The target is a bacterial DNA-binding transcriptional regulator of the MerR family.

Target sequence: MEYTIRQVAEMVDLTTYTLRYYEKEGLLPFIERNEHGNRIFKDNDIEWVQLVCCLRDTGMPIAEIKDYVDLCRVGDETTEQRRQIILEHKLKVEQKIEKMKQSLVKINKKLKCYNNLTIKEETDVCNPNYKIND

Starting antibody Fv, numbered sequentially along each chain: VH: QVQLVQSGAEVKKPGASVKVSCKASGYNITEEAVNWMRQAPGQGLEWMGWINEQIDKITYADKFQGRVTFTLDTSISTAYMELSRLRSDDTAVYYCAREGGKDGPPSGLAIWGQGTLVTVSS VL: DVVMTQSPLSLPVTLGQPASISCRSSQSLVDDDGDTELHWYLQKPGQSPQLLIYEVSNRLSGVPDRFSGSGSGTDFTLKISRVEAEDVGVYYCMQFLEEPITFGQGTKLEIK

This is the structural model for those sequences.
């Protein structure tokens, strides 16, 4: 299958401007042009765009993705370097997930406070401004 | 339904700063670039710049470079434009706008806030 | 910077008659995918600008078919085949190809 830049933009929920910018910055080096100069995306190119989107969504800066792509262009001699980039990013993502899990624990505890409050309580004990006299 | 709702009118003195908010509803503010324009009374539209989270880019038009700052608060889906060292000729209606996105036209600023009048007077 | 030049700047029109607005850019607005980044807006009195036509000739959903856009490269035209009272306002062309994004000066359409 061959896709236009507009079709790809719709598939990945980006603007054509964003996709052209990614290509300009070297993130999409393998995109072919037809005889009229228009970009032609193939199925493998879609998989590549989806990877770039994944890395962006998980917080990898454009410059780091470019470093990874540049290493891909060199070939097999950079395989270990490329593995390290992905590994380091994975570890960063795992750290973010762990922090969110810890925050969710606190949120669940606060919600349990409110859920128990509606049973018999006439005081606002879940409010940090609540004061108990004597 | 996608909307941009801006903060209310402001009156400022020369030399002060103003911070206009632009709250997105119906989508995540980071999904589309937020453009800022202004329109002085009886005048045309002037692009001030944009903030585009998708590509890690903020652009300020040269006229405003050094006086304007664009920021996002993603936790409340809100963009901000702050203009400092206000002069009387900064009196204008300020707009935020975005492209149509996946459900709209493929290009052009299809969705606009209602505008925020900023009046700079002594 | 891409300079956008509209003419006329003031356009009094008799109700029911055609209107035509010209927009010229200082450089080609064709992007490297062959799309032309020229868009038309209407700002009705007291309102925000509204997108009428994107990429030269494509009407937004809900825009009456009496509005049409044409042109190529650097020369563009917005036409209204039969002007109605609701068409009063200021029309802007805008290029969305190069930073800084630039607008034409505006054309104020009025009913004579």
């Amino acid at each position: 299958m061959e896709y236009t830049i507009r079709q790809v933009a719709e598939m990945v929920d980006l603007t054509t401007y964003t996709l052209r910018y990614y290509e300009k910055e070297g993130l999409l080096p393998f995109i072919e042009r037809n005889e009229h100069g228009n970009r032609i995306f193939k199925d493998n190119d879609i998989e590549w765009v989806q990877l770039v989107c994944c890395l962006r969504d998980t917080g990898m800066p454009i410059a780091e993705i470019k470093d990874y792509v540049d290493l891909c262009r060199v070939g097999d001699e950079t395989t270990e370097q490329r593995r390290q980039i992905i590994l380091e990013h994975k570890l960063k993502v795992e750290q973010k997930i762990e922090k969110m899990k810890q925050s969710l624990v606190k949120i669940n505890k606060k919600l349990k406070c409110y859920n128990n409050l509606t049973i018999k309580e006439e005081t606002d004990v879940c409010n940090p401004n609540y004061k108990i006299n004597d | 339904q996608v909307q941009l709702v801006q903060s209310g009118a402001e009156v400022k003195k020369p030399g002060a700063s103003v911070k206009v908010s632009c709250k997105a509803s119906g989508y995540n503010i980071t999904e589309e670039a937020v453009n800022w324009m202004r329109q002085a009374p009886g005048q045309g539209l002037e692009w001030m710049g944009w903030i585009n989270e998708q590509i890690d880019k903020i652009t300020y038009a040269d006229k405003f470079q050094g006086r304007v700052t664009f920021t996002l608060d993603t936790s409340i889906s809100t963009a901000y434009m702050e203009l400092s060292r206000l002069r009387s000729d900064d009196t204008a209606v300020y707009y935020c706008a975005r492209e149509g996105g996946k459900d709209g036209p493929p290009s052009g600023l299809a969705i606009w806030g209602q505008g925020t009048l900023v009046t700079v007077s002594s | 910077d891409v300079v956008m030049t509209q003419s006329p700047l003031s356009l009094p029109v008799t109700l029911g008659q055609p209107a035509s607005i010209s927009c010229r850019s200082s450089q080609s607005l064709v992007d490297d995918d062959g799309d032309t980044e020229l868009h038309w807006y209407l700002q009705k009195p007291g309102q925000s600008p509204q997108l009428l036509i994107y990429e030269v000739s494509n009407r937004l959903s809900g825009v009456p078919d009496r509005f049409s856009g044409s042109g190529s490269g650097t020369d563009f035209t917005l036409k209204i085949s039969r002007v109605e009272a609701e068409d009063v306002g200021v029309y802007y062309c805008m290029q969305f190809l190069e930073e800084p994004i630039t607008f034409g000066q505006g054309t104020k359409l009025e009913i004579k």

All structures and binding outcomes here are computed predictions, with no affinity measurements behind them.

Round 1 takes the starting design as the reference and makes the replacement heavy-chain K102Y in CDR-H3, where the lysine rests against target D13. Predicted binding is much weaker. The variant has no reliable modelled pose, so its contacts are unknown, but losing a positive charge next to an acidic residue is a plausible cause.

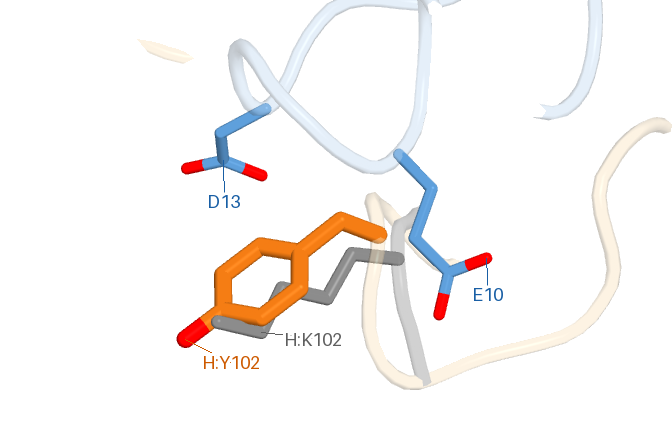
Heavy-chain K102Y beside target E10 and D13, with the old side chain in gray, the new one in orange and the target's residues in blue. The close-ups each come from a single predicted structure, whose polar contacts are dashed; the text goes by what most predictions agree on, which may be fewer bonds.

Round 2 combines heavy-chain P106S/light-chain E55A. Both original residues meet target R6, the CDR-H3 proline by packing and the CDR-L2 glutamate through a salt bridge. The pair is predicted to impair binding, and neither new side chain can be placed with confidence. Target R6 probably loses support, though the two replacements cannot be judged separately.

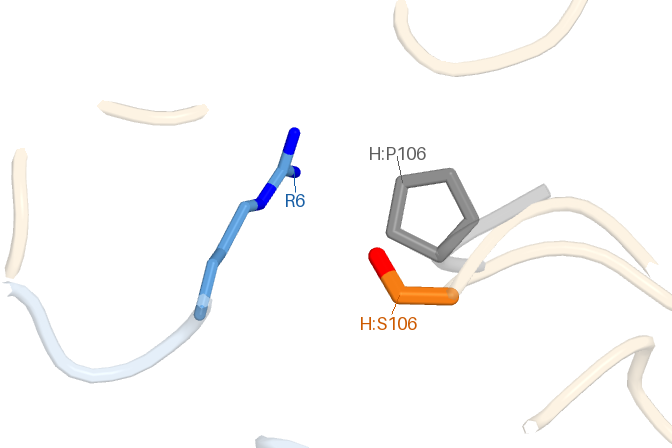
Heavy-chain P106S near target R6, with the variant laid onto the reference pose.

Round 3 tries heavy-chain K102L, again replacing the lysine that lies against target D13. This is expected to reduce affinity sharply, and no dependable pose emerges. Leucine can mimic the hydrocarbon stem of lysine but not its charged tip. With an aromatic and an aliphatic residue faring alike, hydrophobic bulk seems a poor substitute for charge here.

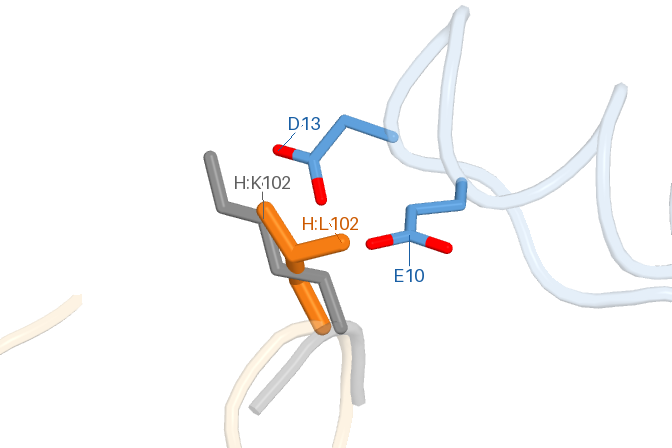
Heavy-chain K102L with target E10 and D13.

Round 4 moves to CDR-H2 with heavy-chain I55F. The isoleucine nestles among target Y17, T18, Y21 and Y22 on a helical surface. The replacement is predicted to destabilize the complex severely. Where the ring would sit is uncertain, but since phenylalanine is also hydrophobic, the likely problem is its size and flat shape.

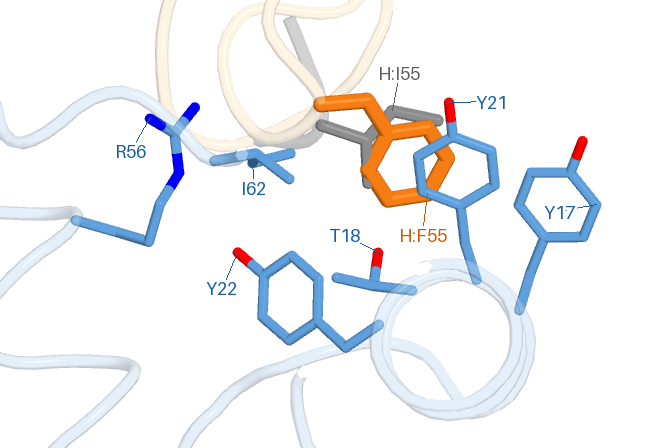
Heavy-chain I55F among target Y17, T18, Y21, Y22, R56 and I62.

In round 5, heavy-chain P106I replaces the proline that contacts target R6, this time with no accompanying change. Predicted binding is weaker, and the new contacts cannot be read reliably. Isoleucine still offers a nonpolar surface, so proline may matter for the way its ring restricts the backbone and shapes CDR-H3.

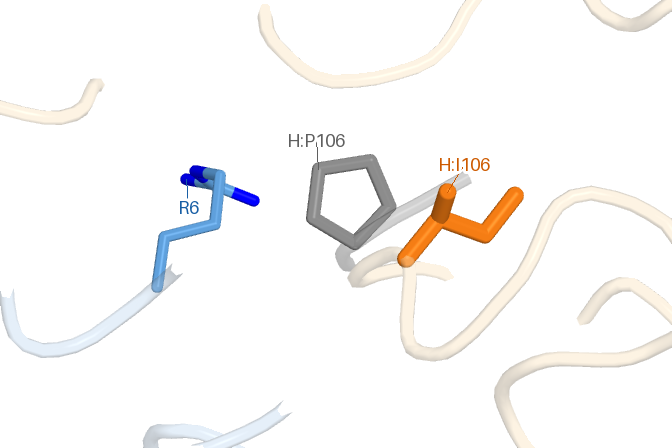
Heavy-chain P106I next to target R6.

Round 6 tests heavy-chain D56G, at a CDR-H2 aspartate that forms a salt bridge with target R56. The change is predicted to impair binding. The pose is unresolved, but glycine has no carboxylate to offer the arginine, and it may also loosen the loop.

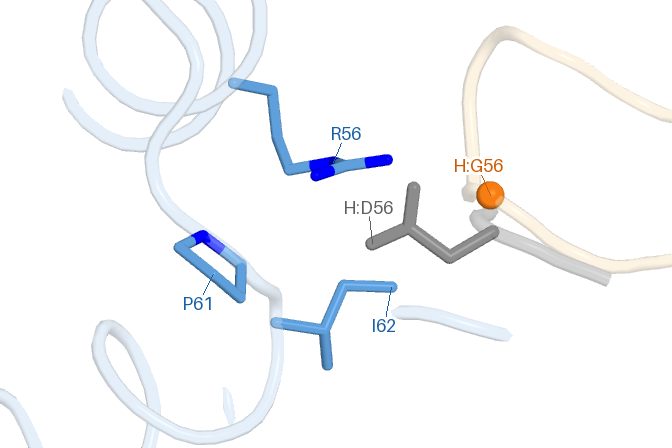
Heavy-chain D56G with target R56, P61 and I62.

Round 7 introduces heavy-chain I55R, at the isoleucine surrounded by target Y17, T18, Y21 and Y22. It is expected to reduce affinity, and there is no trustworthy geometry to inspect. Arginine can stack on tyrosine rings, but here it would bring extra length and a charge into a seemingly snug site. Together with the phenylalanine result, this suggests a preference for a compact aliphatic side chain.

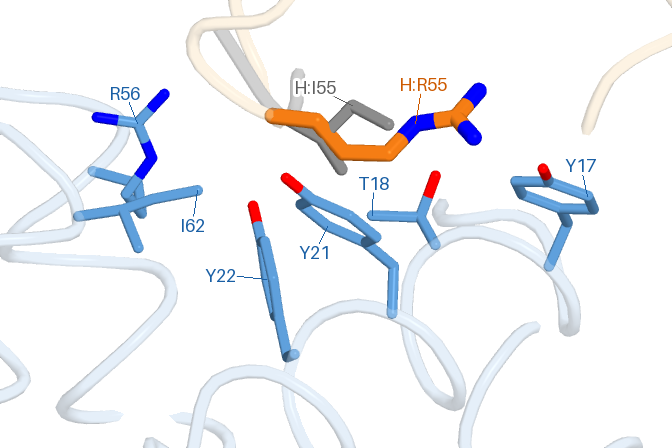
Heavy-chain I55R among target Y17, T18, Y21, Y22, R56 and I62.

Round 8 makes heavy-chain P106Q/light-chain D33L. The proline lies against target R6, while the CDR-L1 aspartate touches target I5 and forms salt bridges with target R20 and R39. Predicted binding is far weaker, with no convincing placement of the variant. The drop exceeds those of the earlier proline variants, which hints that the lost salt bridges matter, although glutamine could contribute its own penalty.

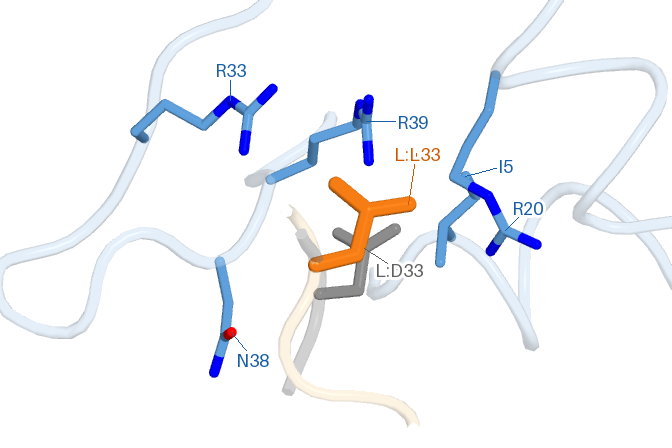
Light-chain D33L laid onto the reference pose, with target I5, R20, R33, N38 and R39.

Round 9 pairs heavy-chain W50L/light-chain D35T. The CDR-H2 tryptophan packs against target Y17, and the CDR-L1 aspartate makes a salt bridge with target R6. Together the replacements are predicted to destabilize the complex greatly, leaving its arrangement uncertain. Leucine may be unable to match the broad aromatic contact of tryptophan, but this round does not separate that from the light-chain change. The starting design is still the reference.

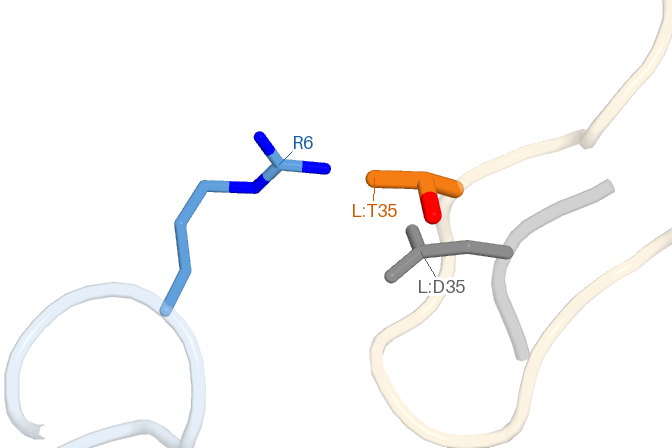
Light-chain D35T beside target R6.

Round 10 tries heavy-chain E31K/light-chain D35F. The CDR-H1 glutamate sits close to target D13, putting two negative charges together, and the light-chain aspartate is paired with target R6. The combination is predicted to improve binding, and both replacements enter the reference.

Heavy-chain K31 only grazes target V12, D13, L14 and D57, while light-chain F35 packs against target R6. Relief of charge repulsion is a reasonable explanation, and an aromatic face against the arginine may compensate for the lost salt bridge. Neither replacement can take the credit alone, but an acid at light-chain position 35 is evidently dispensable in this setting.

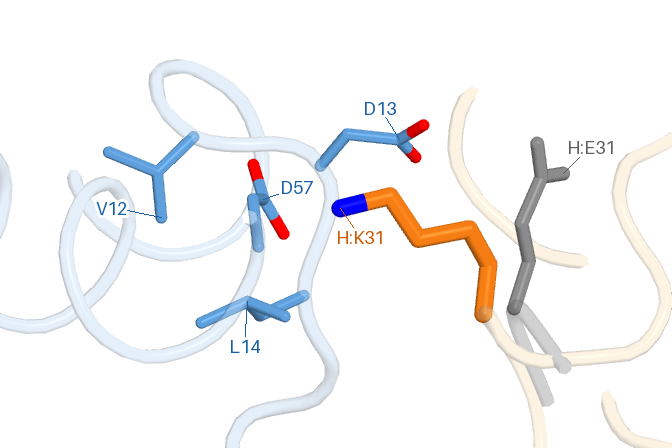
Heavy-chain E31K with target V12, D13, L14 and D57.

Round 11 applies heavy-chain K102H/light-chain F35N. In the updated reference, the lysine lightly brushes target E10 and D13, and the phenylalanine rests on target R6. Predicted binding is weaker, so neither change is kept.

The histidine packs against target E10 and hydrogen-bonds to target D13, whereas the asparagine hardly reaches target R6. Light-chain D32 also gains a salt bridge with target R33. These added contacts do not account for the decline. It may come from losing the aromatic packing, from exchanging lysine for a mostly neutral histidine, or from both.

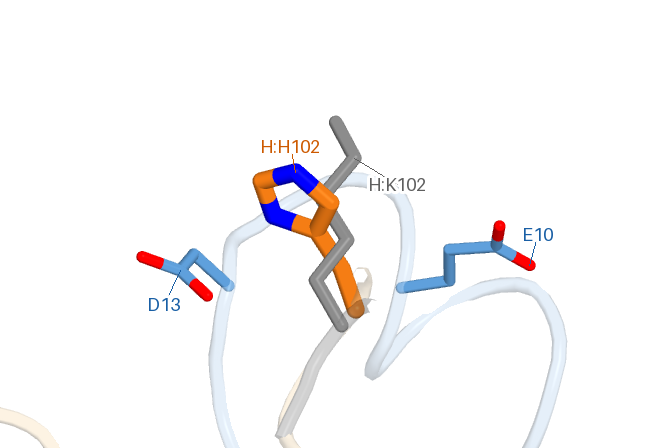
Heavy-chain K102H beside target E10 and D13.

Round 12 makes heavy-chain Q54I in CDR-H2. The glutamine contacts target L14, and its backbone hydrogen-bonds to target Y22 and R56. Predicted binding is essentially unchanged, and the reference keeps glutamine. Isoleucine retains only the backbone bond to target R56. That bond needs no particular side chain, which may explain why the position tolerates the exchange.

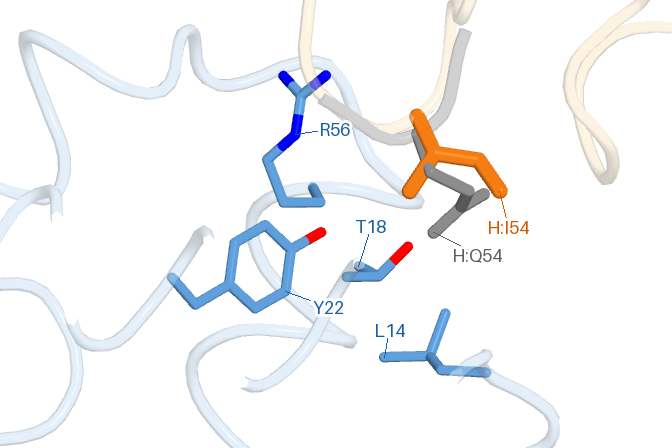
Heavy-chain Q54I with target L14, T18, Y22 and R56.

Round 13 tests light-chain D33K. The aspartate packs against target I5 and R39, forms salt bridges with target R20 and R39, and hydrogen-bonds to the backbone of the latter. The replacement is expected to reduce affinity substantially. No credible pose is available, but reversing the charge would probably turn attraction to the arginines into repulsion. This single replacement supports the suspicion from round 8 that the position needs an acid.

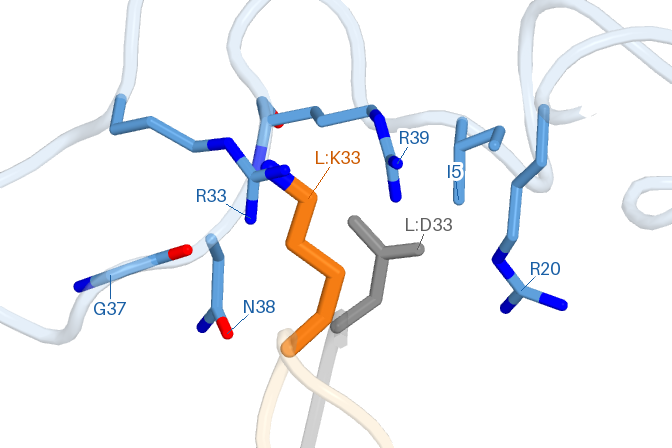
Light-chain D33K laid onto the reference pose, with target I5, R20, R33, G37, N38 and R39.

Round 14 introduces heavy-chain E32R in CDR-H1, where the glutamate makes only glancing contact with target T15. This is predicted to stabilize the complex, and the variant becomes the reference. The arginine forms a salt bridge with target D13, hydrogen-bonds to that residue's backbone, and packs along target L14 and T15. The likely advantage is that its long stem lies along the target loop while its tip supplies the complementary charge.

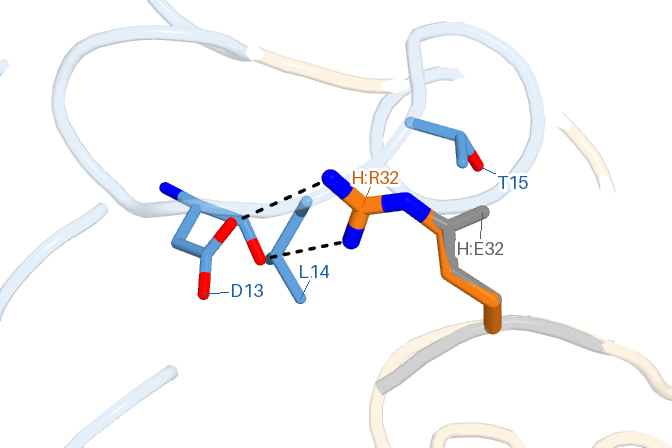
Heavy-chain E32R beside target D13, L14 and T15.

Round 15 combines heavy-chain D56E/K102R. The aspartate has a salt bridge with target R56, and in this reference the lysine packs against target E10 and D13. The pair is expected to enhance affinity, and both replacements are carried forward.

Heavy-chain E56 keeps the salt bridge, packs against target R56 and I62, and hydrogen-bonds to the backbone of target I62. Heavy-chain R102 stays against target D13 and hydrogen-bonds to the backbone of target E10 and M11. Each replacement preserves charge while adding reach, which probably brings those backbone groups within range. Their individual contributions remain unknown.

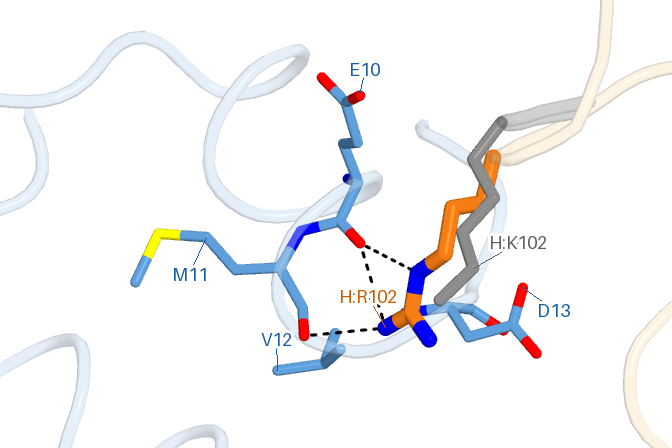
Heavy-chain K102R with target E10, M11, V12 and D13.

The best design overall is the one from round 15, carrying heavy-chain E31K/E32R/D56E/K102R and light-chain D35F. Its predicted binding is much stronger than that of the starting design, and its interface is modelled with confidence.

Final sequence: VH: QVQLVQSGAEVKKPGASVKVSCKASGYNITKRAVNWMRQAPGQGLEWMGWINEQIEKITYADKFQGRVTFTLDTSISTAYMELSRLRSDDTAVYYCAREGGRDGPPSGLAIWGQGTLVTVSS VL: DVVMTQSPLSLPVTLGQPASISCRSSQSLVDDDGFTELHWYLQKPGQSPQLLIYEVSNRLSGVPDRFSGSGSGTDFTLKISRVEAEDVGVYYCMQFLEEPITFGQGTKLEIK

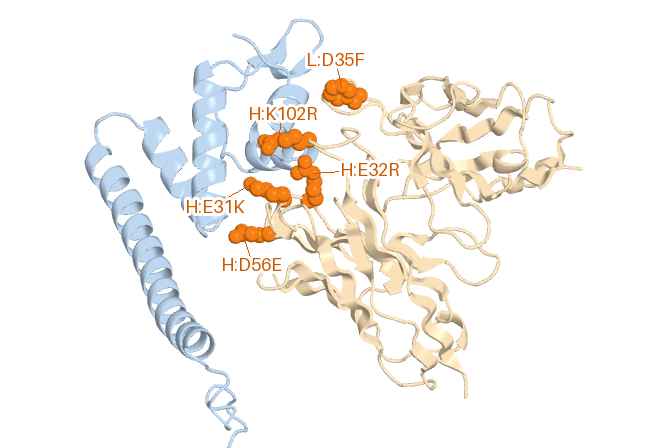
The whole final complex, with the target in pale blue, the binder in pale orange and the side chains that differ from the start as orange spheres.

Against this target, the predictions favor matching charge patch by patch. The acidic surface around target E10, D13 and D57 suits long, positive side chains at heavy-chain positions 31, 32 and 102. In the final model, heavy-chain K31 forms a salt bridge with target D57, while heavy-chain R32 and R102 engage target D13 and the nearby backbone. The target's arginines mostly call for acids: light-chain D31, D32 and D33 for target R20 and R39, heavy-chain E56 for target R56, and light-chain E55 for target R6. Among these acidic positions, only light-chain 33 and heavy-chain 56 are supported by single replacements.

The favored packing residues are a compact isoleucine at heavy-chain 55 among the target's tyrosines and a proline at heavy-chain 106 against target R6. Aromatic rings at heavy-chain 50, on target Y17, and at light-chain 35, on target R6, also appear suitable, though that evidence comes from paired replacements. Heavy-chain 54 accepts either glutamine or isoleucine.

The predictions argue against acids facing target D13, uncharged residues at heavy-chain 102, larger side chains at heavy-chain 55, replacing heavy-chain P106, and removing the negative charge from light-chain 33 or heavy-chain 56.